# Side-chain replacements in a minibinder against LptE

The binder covers one face of a helix on the LPS-assembly lipoprotein LptE, along with a neighbouring strand and loop. The helix presents small and aliphatic side chains beside an aspartate and a glutamine, the strand adds threonines and a phenylalanine, and the loop contributes a tyrosine.

Target sequence: MSRVFKASLLLMSTLTLAACGFHLRQNVALPPAMQHVHVVTGNLNLQRGLERSLVASGINVEDHKAPDIAELNIPVAQFTTDTLTINGAARVTEYTVRYQVQFEVHDGTGQPLIPRQRIDLQRDFSYDPTNTIGTAAQVDAIQSSLNDDMITAILLRLQAAGRHPGQTAAAAAAQEAQPAPASSSSTH

Starting binder: GEDFRFFLNGDDEDFLPQYNRLRERAKDDPEMAELLRFMYKFYERGDKSALFFGEKLLEQIERSQ

Folding the sequences together gives this model.
Amino acid sequence: MSRVFKASLLLMSTLTLAACGFHLRQNVALPPAMQHVHVVTGNLNLQRGLERSLVASGINVEDHKAPDIAELNIPVAQFTTDTLTINGAARVTEYTVRYQVQFEVHDGTGQPLIPRQRIDLQRDFSYDPTNTIGTAAQVDAIQSSLNDDMITAILLRLQAAGRHPGQTAAAAAAQEAQPAPASSSSTH
Amino acid sequence: GEDFRFFLNGDDEDFLPQYNRLRERAKDDPEMAELLRFMYKFYERGDKSALFFGEKLLEQIERSQ
């Protein structure tokens, strides 16, 4: 084999390996219908962090509704602080911060893309009655950490949907065709 | 005193008026001002810990009266 032929084979192999690695590393980040996304929530900290992460993933974040813009709706994004119960006994100085998010995705024409999902995260803390400001600072740090974890959890759910967009959309459509579970709040 | 607990236990629409009243009453106390900043952060995050720390702030105000 001539040196020119061997050099050509090496060049072609190098280009092929780069293409495969580049394609694999790009991965399908989100469903194809989510190339343009409008994030709808009342939780501004979650909105800002999630929008930054979507932009970093190559998604166009939009500020309005349109037929070509998917709607990422987050109807629940709430922290609560509860007493921690151990072995059926409530501990007065032990508490847990809980963060609940529920989200769903529709395309710009209202067709479901991702079924409504719930993510619950939590972290415990001790209240120090001799240092209320220090305890408040600890809770602030916990909430910030849980918010970052929630953004990651949401993105992973979107990426999972992007790997199986037809199956995920069918599941979302089936979910919306069923009656909602009874709520303890307003349906009685 | 307990008027602030009533408003802090209400819906989110009542938070800002009560927060602003607390801020005016606490403007000369750096410790109360710090608690109010945390209360506002918790409120922005939809966290009812604002109510817990609001109760602690009310206790400080009543002690200073």

Nothing here is measured in a lab: both the structures and the effect of each replacement are a model's predictions. Every round modifies the template, meaning the best design so far, which at first is the starting binder. All replacements are in the binder.

## Round 1: K41R and G54A

K41, on binder helix 2, forms a salt bridge with target D140, while G54 on helix 3 has no stable contact with LptE. Together the replacements are predicted to be harmless but bring no gain, so the template stays. R41 keeps the salt bridge and A54 makes no lasting contact, suggesting that either positive side chain can serve at position 41.

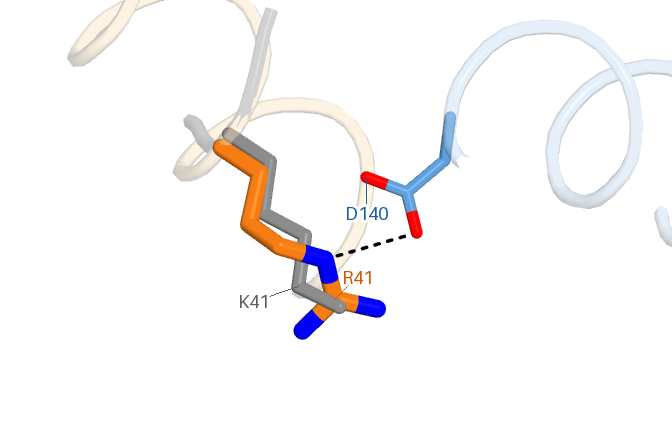
K41R beside target D140, with the old side chain in gray, the new one in orange and the target residue in blue. The close-ups each come from a single predicted structure, whose polar contacts are dashed; the description keeps to bonds found in a majority of the models.

## Round 2: A50Y

A50, on binder helix 3, makes no consistent contact with the target. By the model, the tyrosine variant is far less likely to bind, and it is dropped. No reliable bound arrangement emerges, and the alanine's contacts offer no explanation.

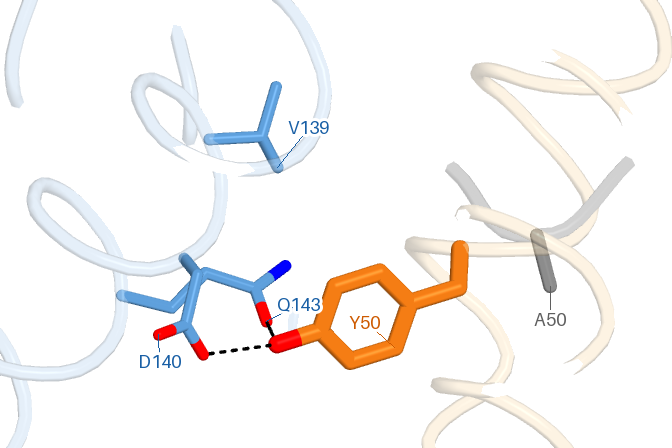
A50Y with target V139, D140 and Q143.

## Round 3: K41R and A50Y

This round pairs a replacement at K41, the partner of target D140, with one at the noncontacting A50. The combination is predicted to be very harmful. The binder cannot be placed with confidence. Since A50Y alone does the same to this template, it is the likely cause, and arginine does not compensate.

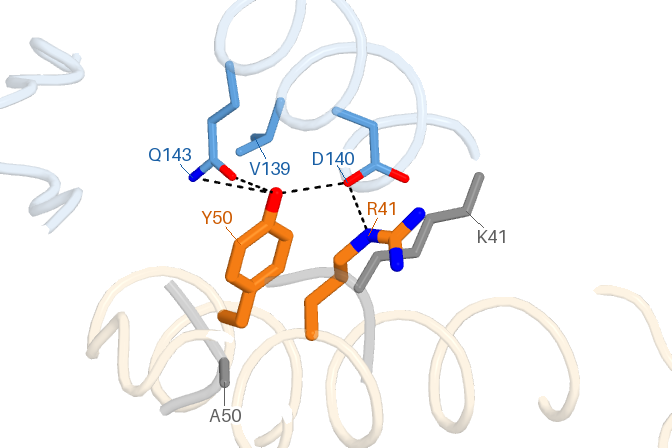
A50Y and K41R with target V139, D140 and Q143.

## Round 4: F42L

F42, on binder helix 2, lies against A136, V139, D140 and Q143 of the target helix. Leucine makes binding much less likely in the model. There is no dependable complex to inspect, but leucine, though hydrophobic, may lack the reach and flat face to cover this patch.

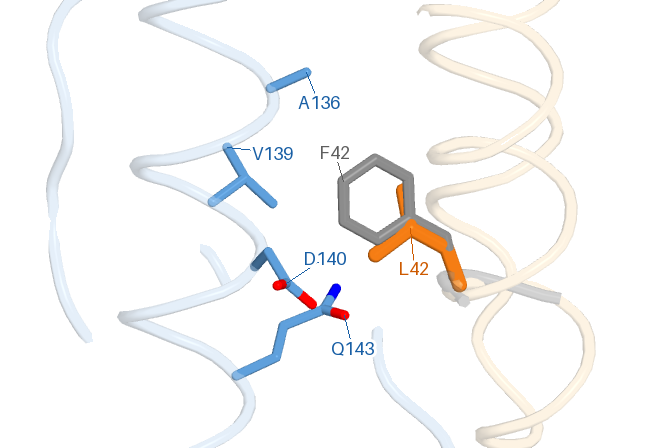
F42L with target A136, V139, D140 and Q143.

## Round 5: F38Q

One turn earlier on the same binder helix, F38 covers target A136, A137 and D140. Its replacement is predicted to be strongly harmful. The binding geometry becomes uncertain. A flexible, polar glutamine is probably a poor substitute for a ring that buries the target's alanine methyl groups.

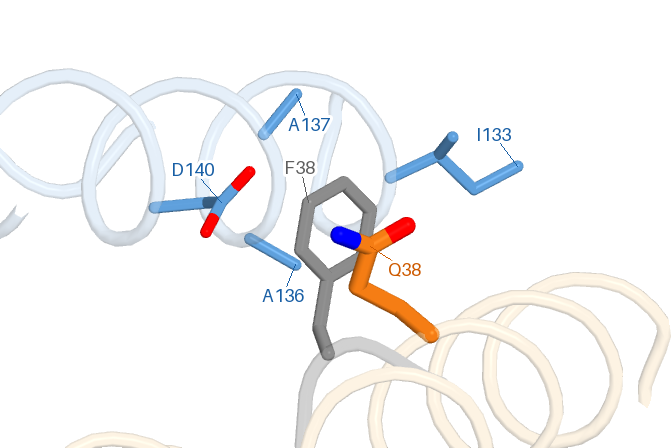
F38Q with target I133, A136, A137 and D140.

## Round 6: D47S

D47, in the loop between binder helices 2 and 3, touches target F79 and hydrogen-bonds to target Q143. The model finds the serine variant about as likely to bind, and the template keeps aspartate. S47 preserves both interactions, which suggests that a small polar group suffices without the negative charge.

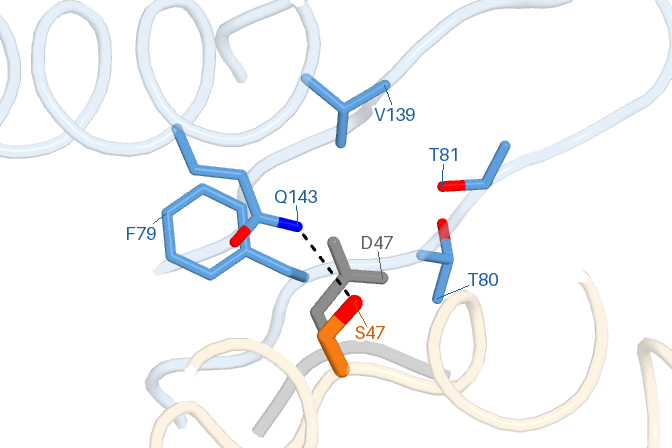
D47S with target F79, T80, T81 and Q143.

## Round 7: D47F

The same loop aspartate, next to target F79 and Q143, now becomes phenylalanine. This is predicted to be very harmful. No trustworthy placement results. Unlike aspartate or serine, the ring cannot supply the hydrogen bond to Q143, and it may also crowd the target strand.

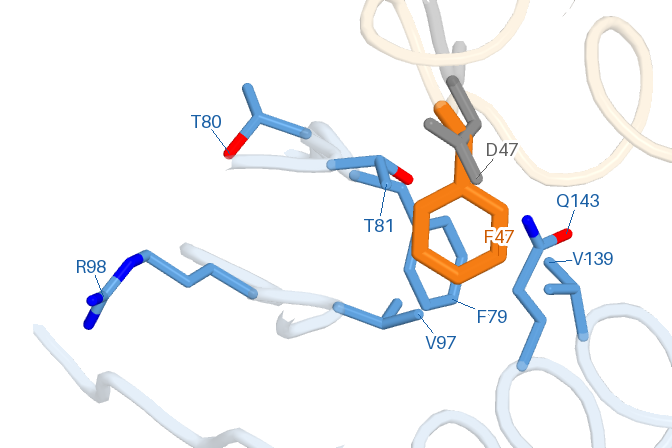
D47F laid onto the earlier design's pose, with target F79, T80, T81 and Q143.

## Round 8: F42T and G46A

Binder F42 rests on the target helix around V139, whereas G46, in the binder loop, only grazes target Q78 and F79. With both replaced, modelled binding is far less likely. The new contacts cannot be read reliably. Loss of the ring is a plausible cause, although this round cannot separate the two replacements.

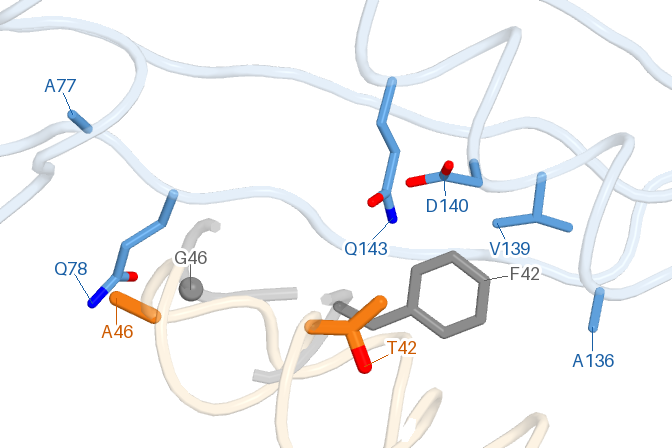
F42T and G46A with target Q78, A136, V139, D140 and Q143.

## Round 9: F42T

Here threonine alone replaces the ring that meets target A136, V139, D140 and Q143. The prediction is again severely harmful. The complex is poorly defined, so F42T is enough to account for the previous result, leaving the effect of G46A unknown. Like leucine, threonine probably covers too little surface.

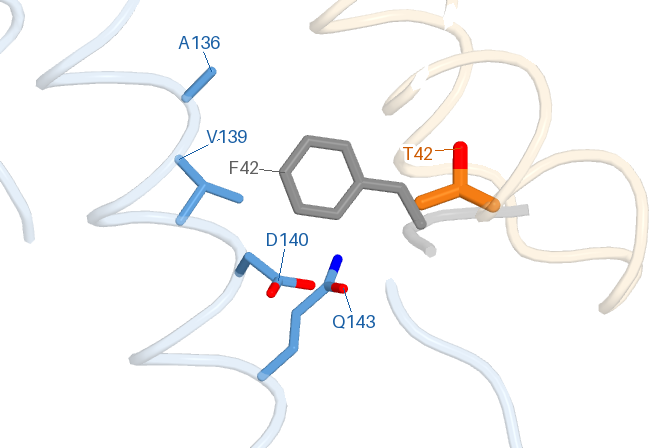
F42T with target A136, V139, D140 and Q143.

## Round 10: F42Y

Tyrosine adds a hydroxyl to binder F42 where it meets the target helix. The variant is less likely to bind, by the model, though the loss is smaller than with leucine or threonine. Its placement is also unsure. Keeping the ring may preserve some fit, while the hydroxyl may be hard to accommodate near nonpolar target A136 and V139.

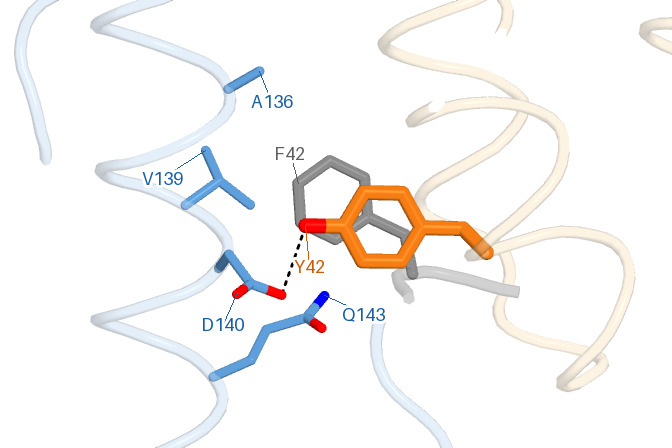
F42Y with target A136, V139, D140 and Q143.

## Round 11: R45D

R45, at the end of binder helix 2, leans on target F79, forms a salt bridge with D140 and hydrogen-bonds to Q143. Reversing its charge is predicted to be harmful, and the starting binder remains the template. The model settles on no clear arrangement. Aspartate is presumably too short for these contacts and is repelled by target D140.

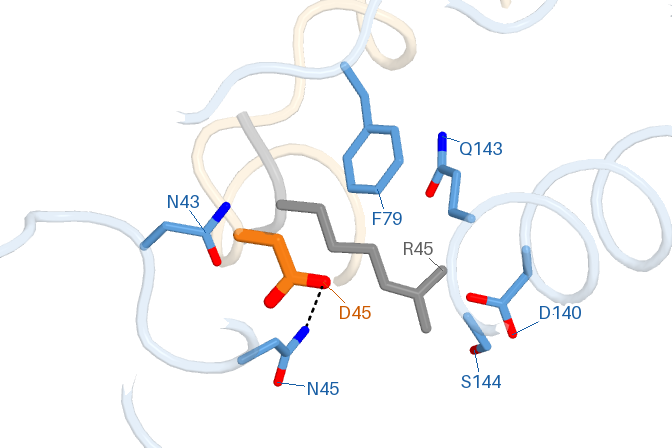
R45D with target F79, D140, Q143 and S144.

## Round 12: S49I

S49, early in binder helix 3, hydrogen-bonds to T81 on the target strand. Isoleucine is predicted to be very helpful, and this variant becomes the template. I49 nestles against target T81 and V139, and binder D47 gains contact with target T80. A branched hydrophobic side chain bridging strand and helix appears to be worth more than the lost hydrogen bond.

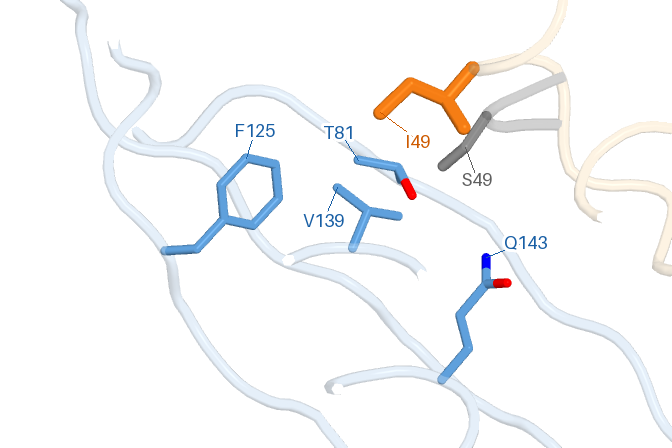
S49I with target T81, F125, V139 and Q143.

## Round 13: E31D and A50Y

E31, on binder helix 2, touches target I133, and binder A50 still has no persistent partner on LptE. The double variant is more likely to bind, by the model, and both replacements join I49 in the template. D31 still touches I133 and Y50 makes no stable target contact, so the contacts do not explain the gain, and neither replacement can take the credit alone. The contrast with rounds 2 and 3 suggests that tolerance of Y50 depends on the surrounding sequence, whether I49, D31 or both.

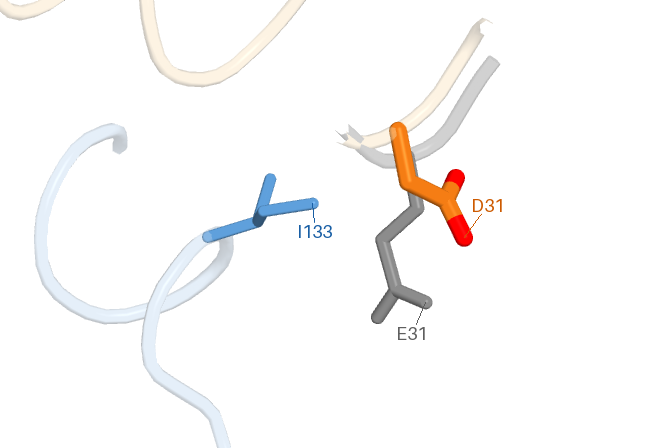
E31D with target I133.

## Round 14: D31A and F53Y

Binder D31 contacts target I133, while F53 on helix 3 sits against target T132, T135 and A136. Replacing both is predicted to be highly harmful, so the template is unchanged. No convincing complex forms in the model. The added hydroxyl may fit poorly against the target helix, as proposed for F42Y, but D31A could also be responsible.

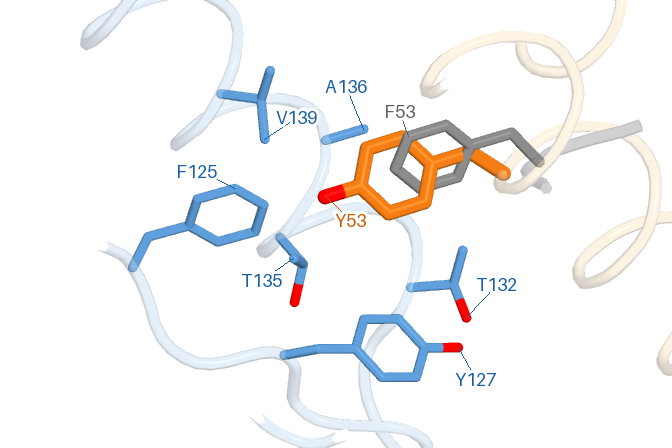
F53Y with target Y127, T132, T135 and A136.

## Round 15: F4Q and D31V

F4, in a loop near the binder's N-terminus, touches target T83, and binder D31 touches target I133. The model rates this variant much less likely to bind, and it is not kept. The binder moves to a different site, where V31 meets target V28, Q159, A160 and R163, and Q4 just brushes target A171. The move may reflect a weakened fit at the original site, but it cannot be assigned to either replacement.

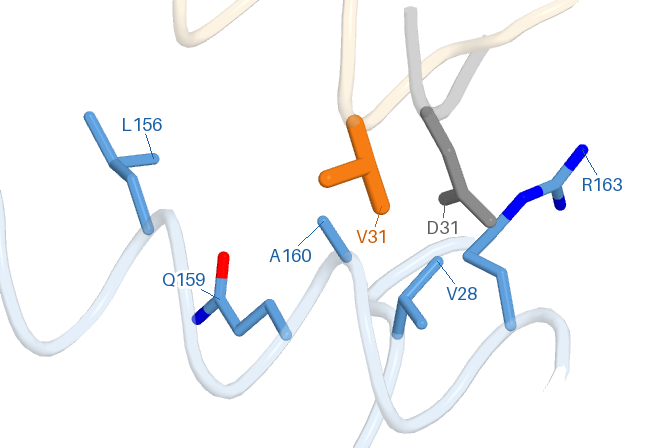
D31V with the old binder laid onto the new pose, showing target V28, Q159, A160 and R163.

## The resulting design

The best design is the template from round 13, carrying E31D, S49I and A50Y. By the model it is far more likely to bind than the starting binder, and its interface is predicted with confidence.

Final binder: GEDFRFFLNGDDEDFLPQYNRLRERAKDDPDMAELLRFMYKFYERGDKIYLFFGEKLLEQIERSQ

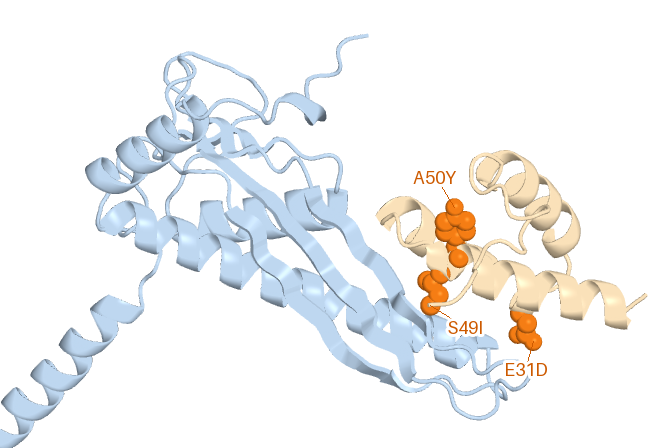
The whole final complex, with the target in pale blue, the binder in pale orange and the side chains that differ from the start as orange spheres.

## What LptE wants from a binder

The predictions favor phenylalanine at binder positions 38 and 42, covering the target helix around A136, A137 and V139, and a hydrophobic isoleucine at 49, spanning target T81 and V139. Binder F53 extends this patch and is best retained, though it is never replaced alone.

Around that core, they favor positive side chains facing target D140: arginine at 45, and lysine or arginine at 41. Position 47 suits a small hydrogen-bonding partner for target Q143, either aspartate or serine. Binder D31 and Y50 are supported only as a pair alongside I49.

The predictions argue against leucine, threonine or even tyrosine at 42, glutamine at 38, a negative charge at 45, a bulky ring at 47, and tyrosine at 50 in the starting sequence.